Designing a Minibinder for a Bacterial DUF35 Domain-Containing Protein

The target is a bacterial DUF35 domain-containing protein.

Target sequence: MTEETPRKRMPVLPGLVHEAGGPDEKPYLIGSKCKICGRVSFPKAYVCSVCMNEDSMEEIPLSTKGTIDTFTVVKVAPLGFKAPYIQGFVNLPEGPRIFTLFTGCDPLNHNLKDGAEVELVVEKVREDENGNDLVGYKFRPTGK

Starting minibinder: MYKVIAVKVKTGKEYVLYIYDEELDEYDEAQLYPPPPVAFVLVLEYLAKDKKERFDLYIYEVN

Modelled complex:
Amino acid sequence: MTEETPRKRMPVLPGLVHEAGGPDEKPYLIGSKCKICGRVSFPKAYVCSVCMNEDSMEEIPLSTKGTIDTFTVVKVAPLGFKAPYIQGFVNLPEGPRIFTLFTGCDPLNHNLKDGAEVELVVEKVREDENGNDLVGYKFRPTGK
Amino acid sequence: MYKVIAVKVKTGKEYVLYIYDEELDEYDEAQLYPPPPVAFVLVLEYLAKDKKERFDLYIYEVN
Repeated sequence: MTEETPRKRMPVLPGLVHEAGGPDEKPYLIGSKCKICGRVSFPKAYVCSVCMNEDSMEEIPLSTKGTIDTFTVVKVAPLGFKAPYIQGFVNLPEGPRIFTLFTGCDPLNHNLKDGAEVELVVEKVREDENGNDLVGYKFRPTGK
Repeated sequence: MYKVIAVKVKTGKEYVLYIYDEELDEYDEAQLYPPPPVAFVLVLEYLAKDKKERFDLYIYEVN
């Protein structure tokens, strides 16, 4: 009998993140752009909210760097969530404001500021019941 | 239902908000990535829309 099932990396929510296929590739968020008006959305939209057109949307990669719009520290969270953690919004150059967790710093002792540069991180969030890694997106300060 | 206490970092002033289950049922789960519960997103949008305010959040499930 041969063993079969190596652990898999699986998205926490499908369709949000394109994972890197090799060491020279970076992961990116999957957005949509309206071919008529140029509006960019995340998560990707199937209908342009400006043009109300169902056939104008194309999938695009989004920038991996952005700036902090705002954030807050969650110090107490309901059962099933591990506080403390930092959540907030990131502005991307293409226009979308992305809700995210922030990582790469201590939630209780950090120096995050509005407008600080952050970069996309795709990392394991937890394991599922079969031992697979569930991955999701976060943003971390670049130090610049 | 969730009770959210938002504490303004500079002053310690507290704001209390209740998020009821029927409001949660209307919210798109895909819009909540990465964190549940919905209460975080709604409170962050509500309290922080007046710009640059900093809050610490304390979120309790009540019922």

All structures and binding effects described here are computed predictions, not measurements.

Round 1. After P34G, the predicted affinity for the target is higher. The binder's P34, in a loop, lies against the target's F99, T100 and L101, whereas glycine only grazes the target's F81. The pose shifts: binder E29 reaches target F99, binder L32 reaches target L16, and binder Y33 leaves the target's V12, G136 and Y137 for F81. Freeing the backbone from proline's ring may allow a better fit. The variant becomes the template, the best design so far, on which further replacements are made.

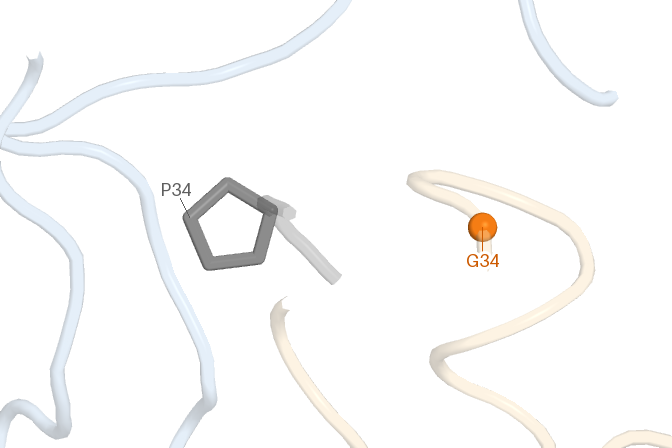
P34G, with the old binder laid onto the new pose and no target residue close enough to draw; close-ups show the old side chain in gray, the new in orange and target residues in blue. In every panel, a dashed line is a polar contact in that particular model; only those that persist from model to model count as bonds in the text.

Round 2. D56E: predicted binding holds steady against the template. This position lies in the binder's third strand, which pairs with the target's backbone. Aspartate and glutamate both rest against target K75 and form a salt bridge with it, so the extra length appears to add nothing. D56 stays.

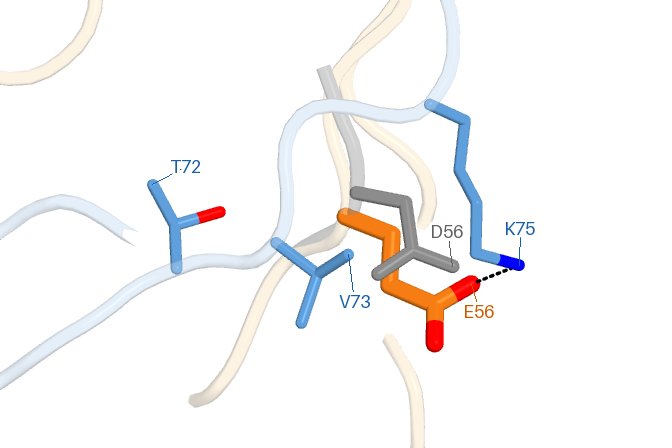
D56E beside the target's T72, V73 and K75.

Round 3. The F55Q variant is predicted to bind far worse and is dropped. In the template, F55 of the third strand makes a backbone hydrogen bond to target T72, while the variant has no reliable pose. Glutamine could make the same bond, so that contact does not explain the loss. The ring may help hold the binder's own structure in place.

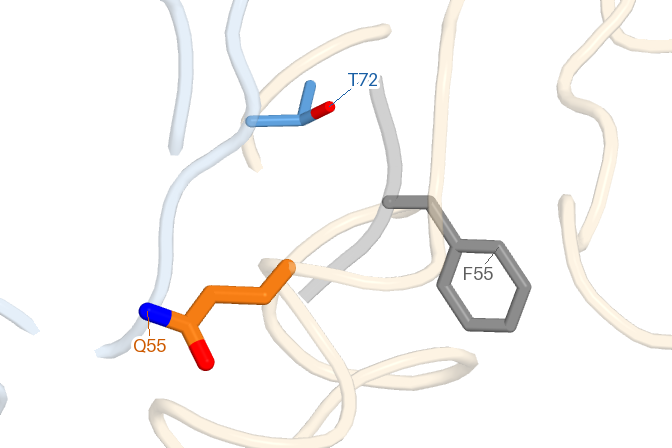
F55Q near target T72, with the variant laid onto the template's pose.

Round 4. Carrying D56L, the binder is expected to be much weaker than the template. Leucine cannot replace the aspartate's salt bridge to target K75, and no dependable complex emerges. Since glutamate is tolerated here, negative charge is probably what matters. D56 is retained.

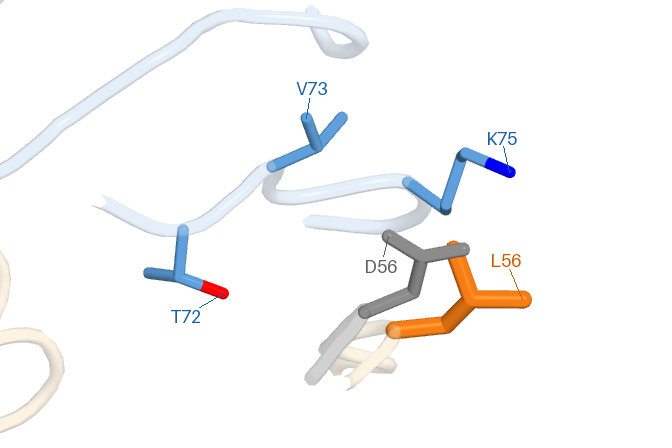
D56L near the target's T72, V73 and K75, with the variant laid onto the template's pose.

Round 5. Modelled binding after F40Y is essentially unchanged. F40, in the binder's third helix, covers the target's T70 to T72 and Q87 to F89. Tyrosine keeps this footprint except for Q87, and adds hydrogen bonds to target T70 and the backbone of F71. Those bonds may only repay the cost of taking a hydroxyl out of water. The template keeps F40.

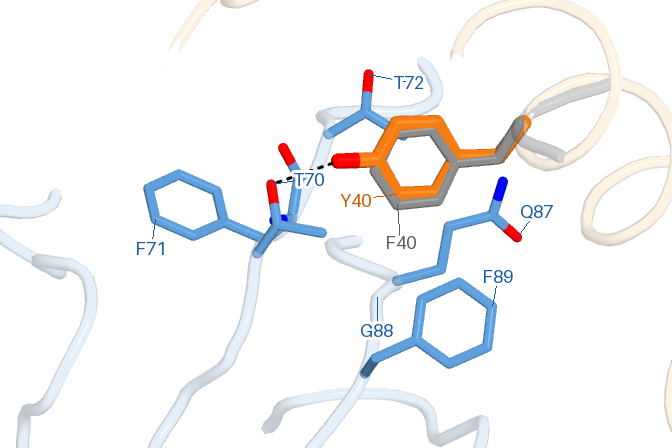
F40Y among the target's T70, F71, T72, Q87, G88 and F89.

Round 6. After P35Q, the predicted affinity is about the same. P35, early in the third helix, touches target P78. Glutamine instead meets the target's F99 and T100 and hydrogen-bonds to the backbone of L101 and Y137. The pose moves, taking binder Y33 from the target's F81 to its L13, L16 and P43, while binder E29 and L32 lose the contacts gained in round 1. Gains and losses seem to cancel, and P35 stays.

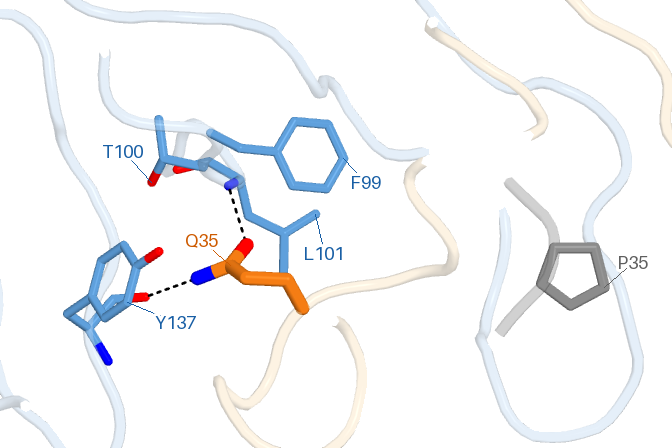
P35Q with the target's F99, T100, L101 and Y137, the old binder laid onto the new pose.

Round 7. I59S: predicted binding deteriorates relative to the template. Serine preserves this strand residue's backbone pairing with target V76 and still touches P78. Elsewhere, binder R54 gains a hydrogen bond to target T70, and binder Y33 loses target F81. Isoleucine offers more nonpolar surface and favors strand structure, either of which could account for the difference. I59 is retained.

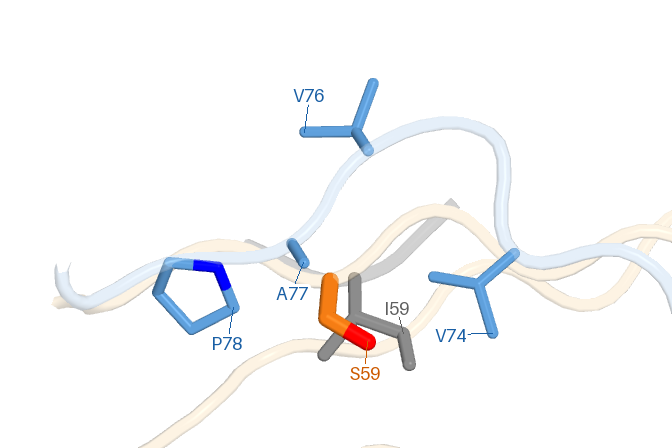
I59S beside the target's V74, V76, A77 and P78.

Round 8. The variant with K52F and R54K is predicted to bind better and is kept as the new template. Both positions lie in the loop before the third strand. K52 only brushes target D114, whereas phenylalanine rests against it. Lysine at 54 keeps the arginine's contact with target F71 and its salt bridge to D114, and adds a hydrogen bond to T70. Binder Y33 loses target F81. Closer packing and the added bond may both help, but neither replacement is tested alone.

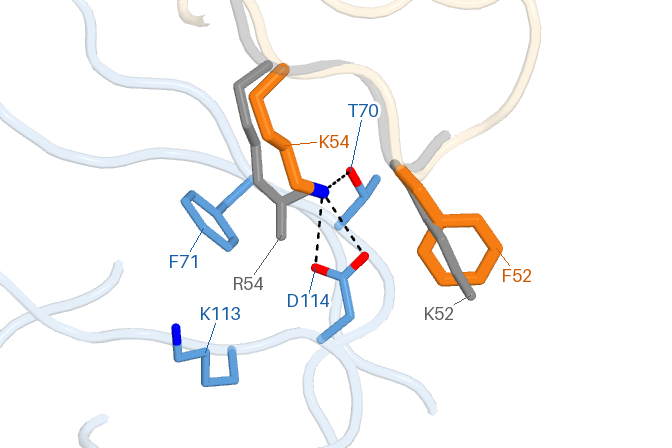
K52F and R54K with the target's T70, F71, K113 and D114.

Round 9. Carrying L44R, the binder is predicted to be far weaker than the template. L44, in the third helix, sits against target F89. Arginine contacts target T70 instead, and binder K51 loses its packing against the target's D69 and T70. A long, charged side chain probably suits this nonpolar spot poorly, particularly with the target's positive R97 nearby. L44 stays.

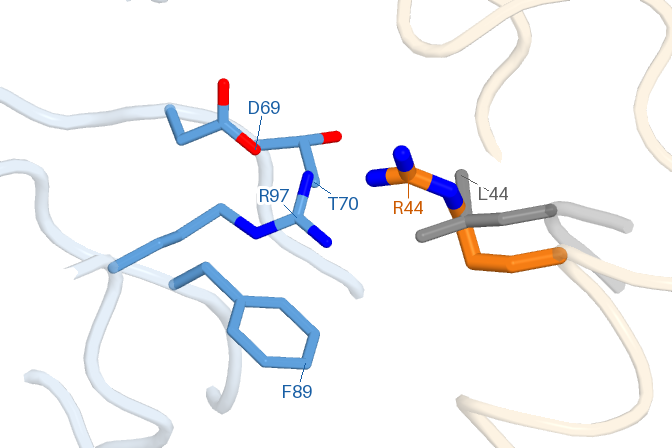
L44R near the target's D69, T70, F89 and R97.

Round 10. Predicted binding after K51R is about unchanged. The binder's loop residue K51 lies along the target's D69 and T70, forming a salt bridge to D69 and a hydrogen bond from its own backbone to T70. Arginine keeps these bonds but leans against target R97, bringing like charges together at no evident net cost. The template keeps K51.

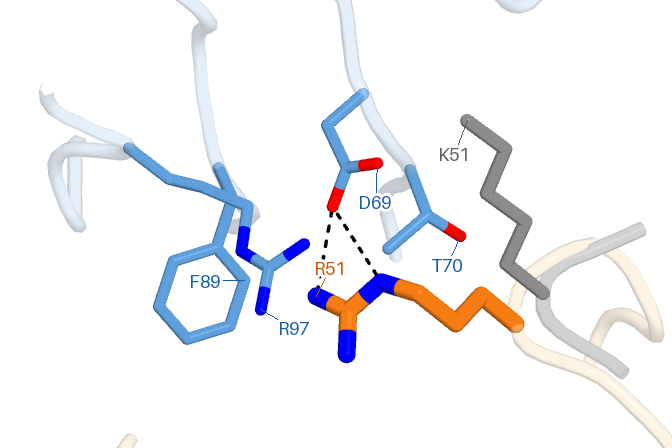
K51R with the target's D69, T70, F89 and R97.

Round 11. After K51V, the predicted affinity is far lower, and the binder cannot be placed with confidence. Valine lacks the reach and charge to pair with target D69. Taken with the tolerance of arginine, this suggests that the position needs a long, positive side chain. The replacement is discarded.

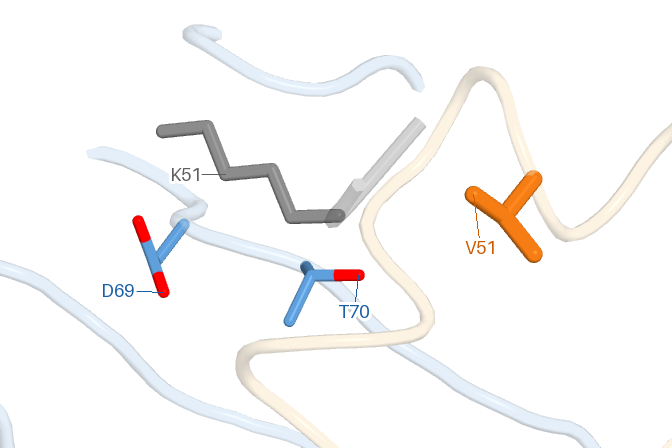
K51V near the target's D69 and T70, with the variant laid onto the template's pose.

Round 12. L44I: modelled binding falls below the template's. Where leucine lies against target F89, isoleucine only skims F89 and T70. Binder Q31 gains a contact with target L13, which does not make up the difference. The isomers are similarly nonpolar, so shape is the likely cause: isoleucine branches nearer the backbone and is less suited to a helix. L44 is retained.

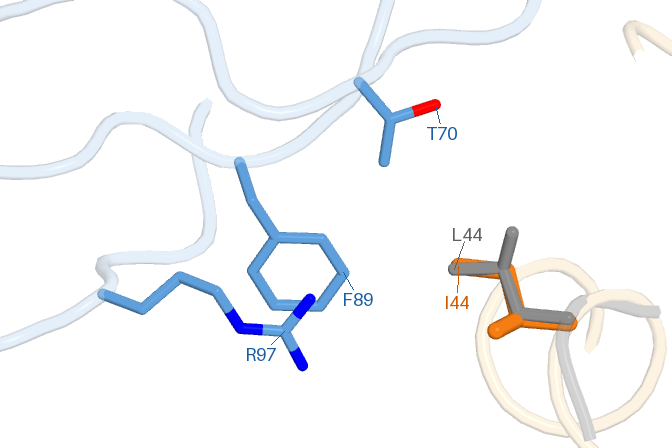
L44I near the target's T70, F89 and R97.

Round 13. The L44D variant is expected to bind far worse and is set aside. It yields no trustworthy pose to compare with leucine's contact on target F89. Aspartate is short and charged, and presumably cannot cover an aromatic surface as leucine does. Charge of either sign thus fares poorly here.

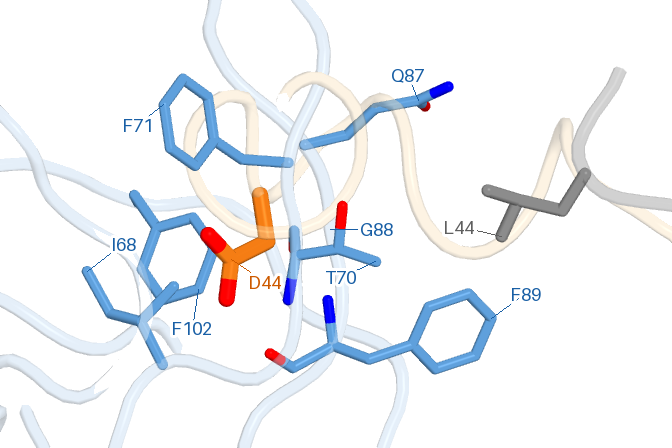
L44D near the target's T70, F71, G88 and F89, with the variant laid onto the template's pose.

Round 14. Carrying F55V, the binder is predicted to be weaker than the template. The backbone hydrogen bond to target T72 survives, and binder Y33 gains one to the backbone of target Y137. However, binder L57 loses its backbone pairing with target V76, and binder K51 its packing against the target's D69 and T70. Valine costs less than glutamine did, consistent with a large nonpolar group supporting the strand and adjoining loop. F55 stays.

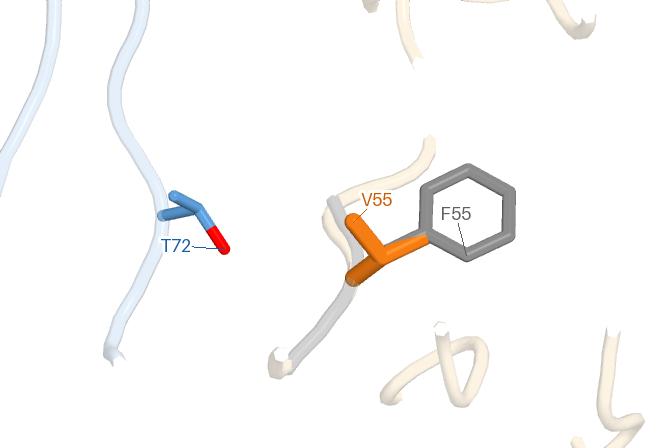
F55V beside target T72.

Round 15. Predicted binding after P37A is improved. Proline and alanine both touch target F99 from the third helix, so the differences lie nearby. Binder Y33 gains contact with target T100 and a hydrogen bond to the backbone of Y137, and binder P36 meets target F81, while binder P35 leaves target P78. Removing a proline from this rigid stretch may let its neighbors settle more closely. The variant becomes the template.

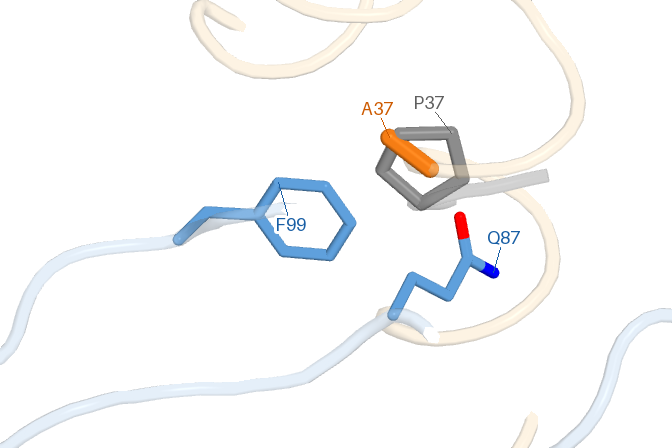
P37A with the target's Q87 and F99.

Round 16. After Y2N and E61D together, the predicted affinity is far lower. In the template, Y2 of the first strand rests on target P78, which E61 of the third strand only just reaches. The variant has no credible pose. Losing an aromatic ring against proline is a plausible cause, but the shortened acid may also contribute. Neither replacement is carried forward.

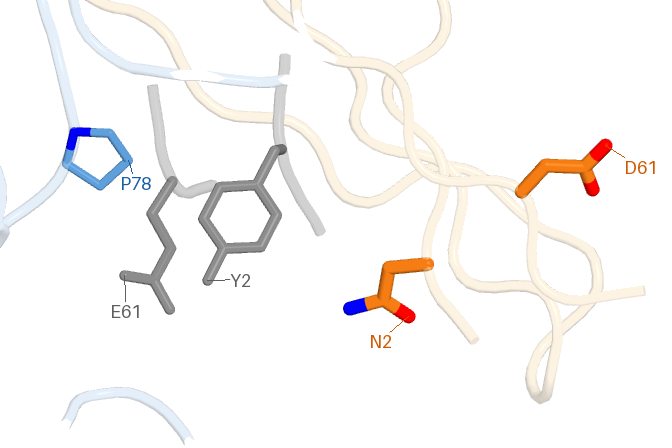
Y2N and E61D near target P78, with the variant laid onto the template's pose.

Round 17. E29V with L57Y: predicted binding deteriorates sharply. Valine at 29, in the second helix, still touches target F99. Tyrosine at 57 keeps the leucine's contact with target T72 and its backbone pairing with V73 and K75, and extends that pairing to V76. Binder P36 moves from the target's F81 to V74, P78 and Y85, and binder Y33 loses target T100. These contacts do not readily explain so large a loss, and neither replacement can be singled out. The template stands.

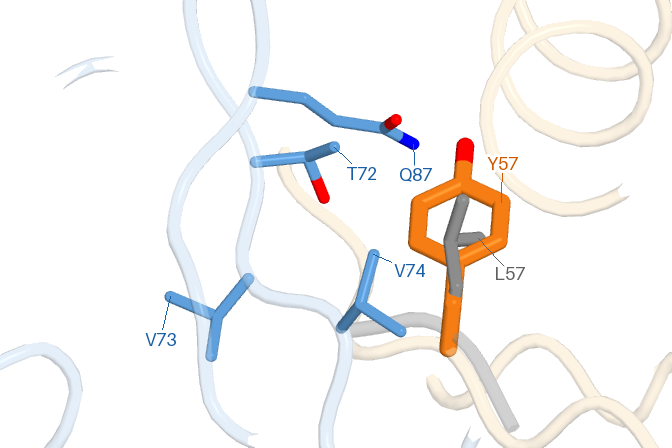
L57Y beside the target's T72, V73, V74 and Q87.

Round 18. The L44N variant is predicted to bind far worse and is dropped. Leucine's contact with target F89 gives way to a complex too uncertain to interpret. Asparagine is near leucine in size and uncharged, which suggests that polarity is poorly tolerated here even without charge.

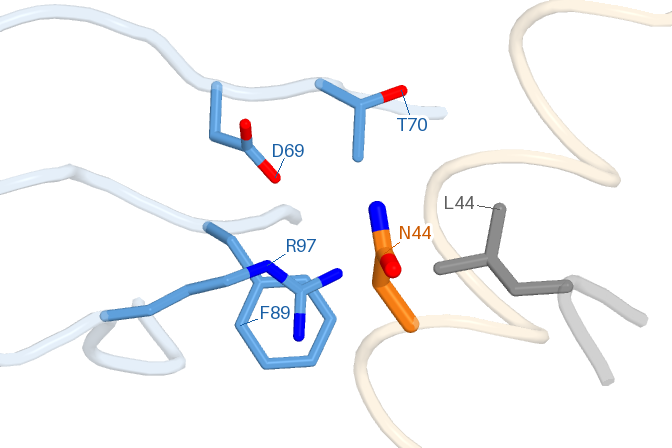
L44N near the target's D69, T70, F89 and R97, with the variant laid onto the template's pose.

The best design overall is the template from round 15, carrying P34G, P37A, K52F and R54K. It is predicted to bind far better than the starting design, with a confidently modelled interface.

Final minibinder: MYKVIAVKVKTGKEYVLYIYDEELDEYDEAQLYGPPAVAFVLVLEYLAKDKFEKFDLYIYEVN

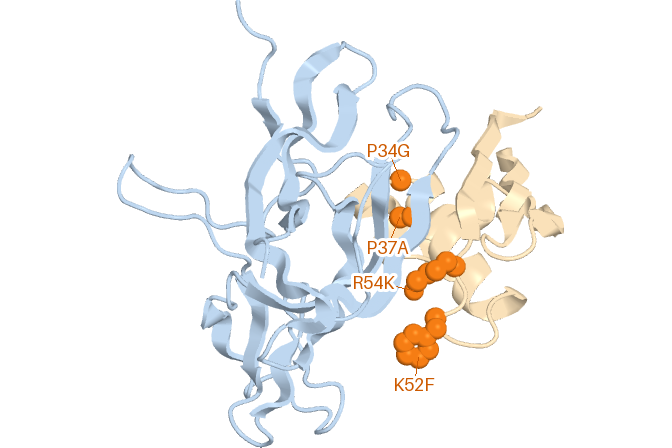
The whole final complex, with the target in pale blue, the binder in pale orange and the side chains that differ from the start as orange spheres.

For this target, the predictions favor a binder strand, residues 55 to 60, running along the target's T72 to V76 and held by backbone hydrogen bonds. Side chains still matter there: binder position 55 does best with phenylalanine, and 59 prefers isoleucine to serine. Binder Y2 and I59 cover target P78.

They also favor complementary charges along this edge: lysine or arginine at binder 51 for target D69, and aspartate or glutamate at 56 for target K75. A positive residue at 54 pairs with target D114, and the preferred loop combines K54 with F52.

On the adjoining face, the predictions favor phenylalanine or tyrosine at binder 40, over the target's T70 to T72, G88 and F89, and specifically leucine at 44, against F89. Glycine at 34 and alanine at 37 do better than prolines, in a pose where binder Y33 lies against the target's F99 to L101, V125 and Y137.

The changes to avoid, by these predictions, are nonpolar replacements for the charges at 51 and 56, polar, charged or beta-branched residues at 44, smaller side chains at 55, and the pairs Y2N with E61D and E29V with L57Y. Added hydrogen bonds alone do not ensure a predicted gain.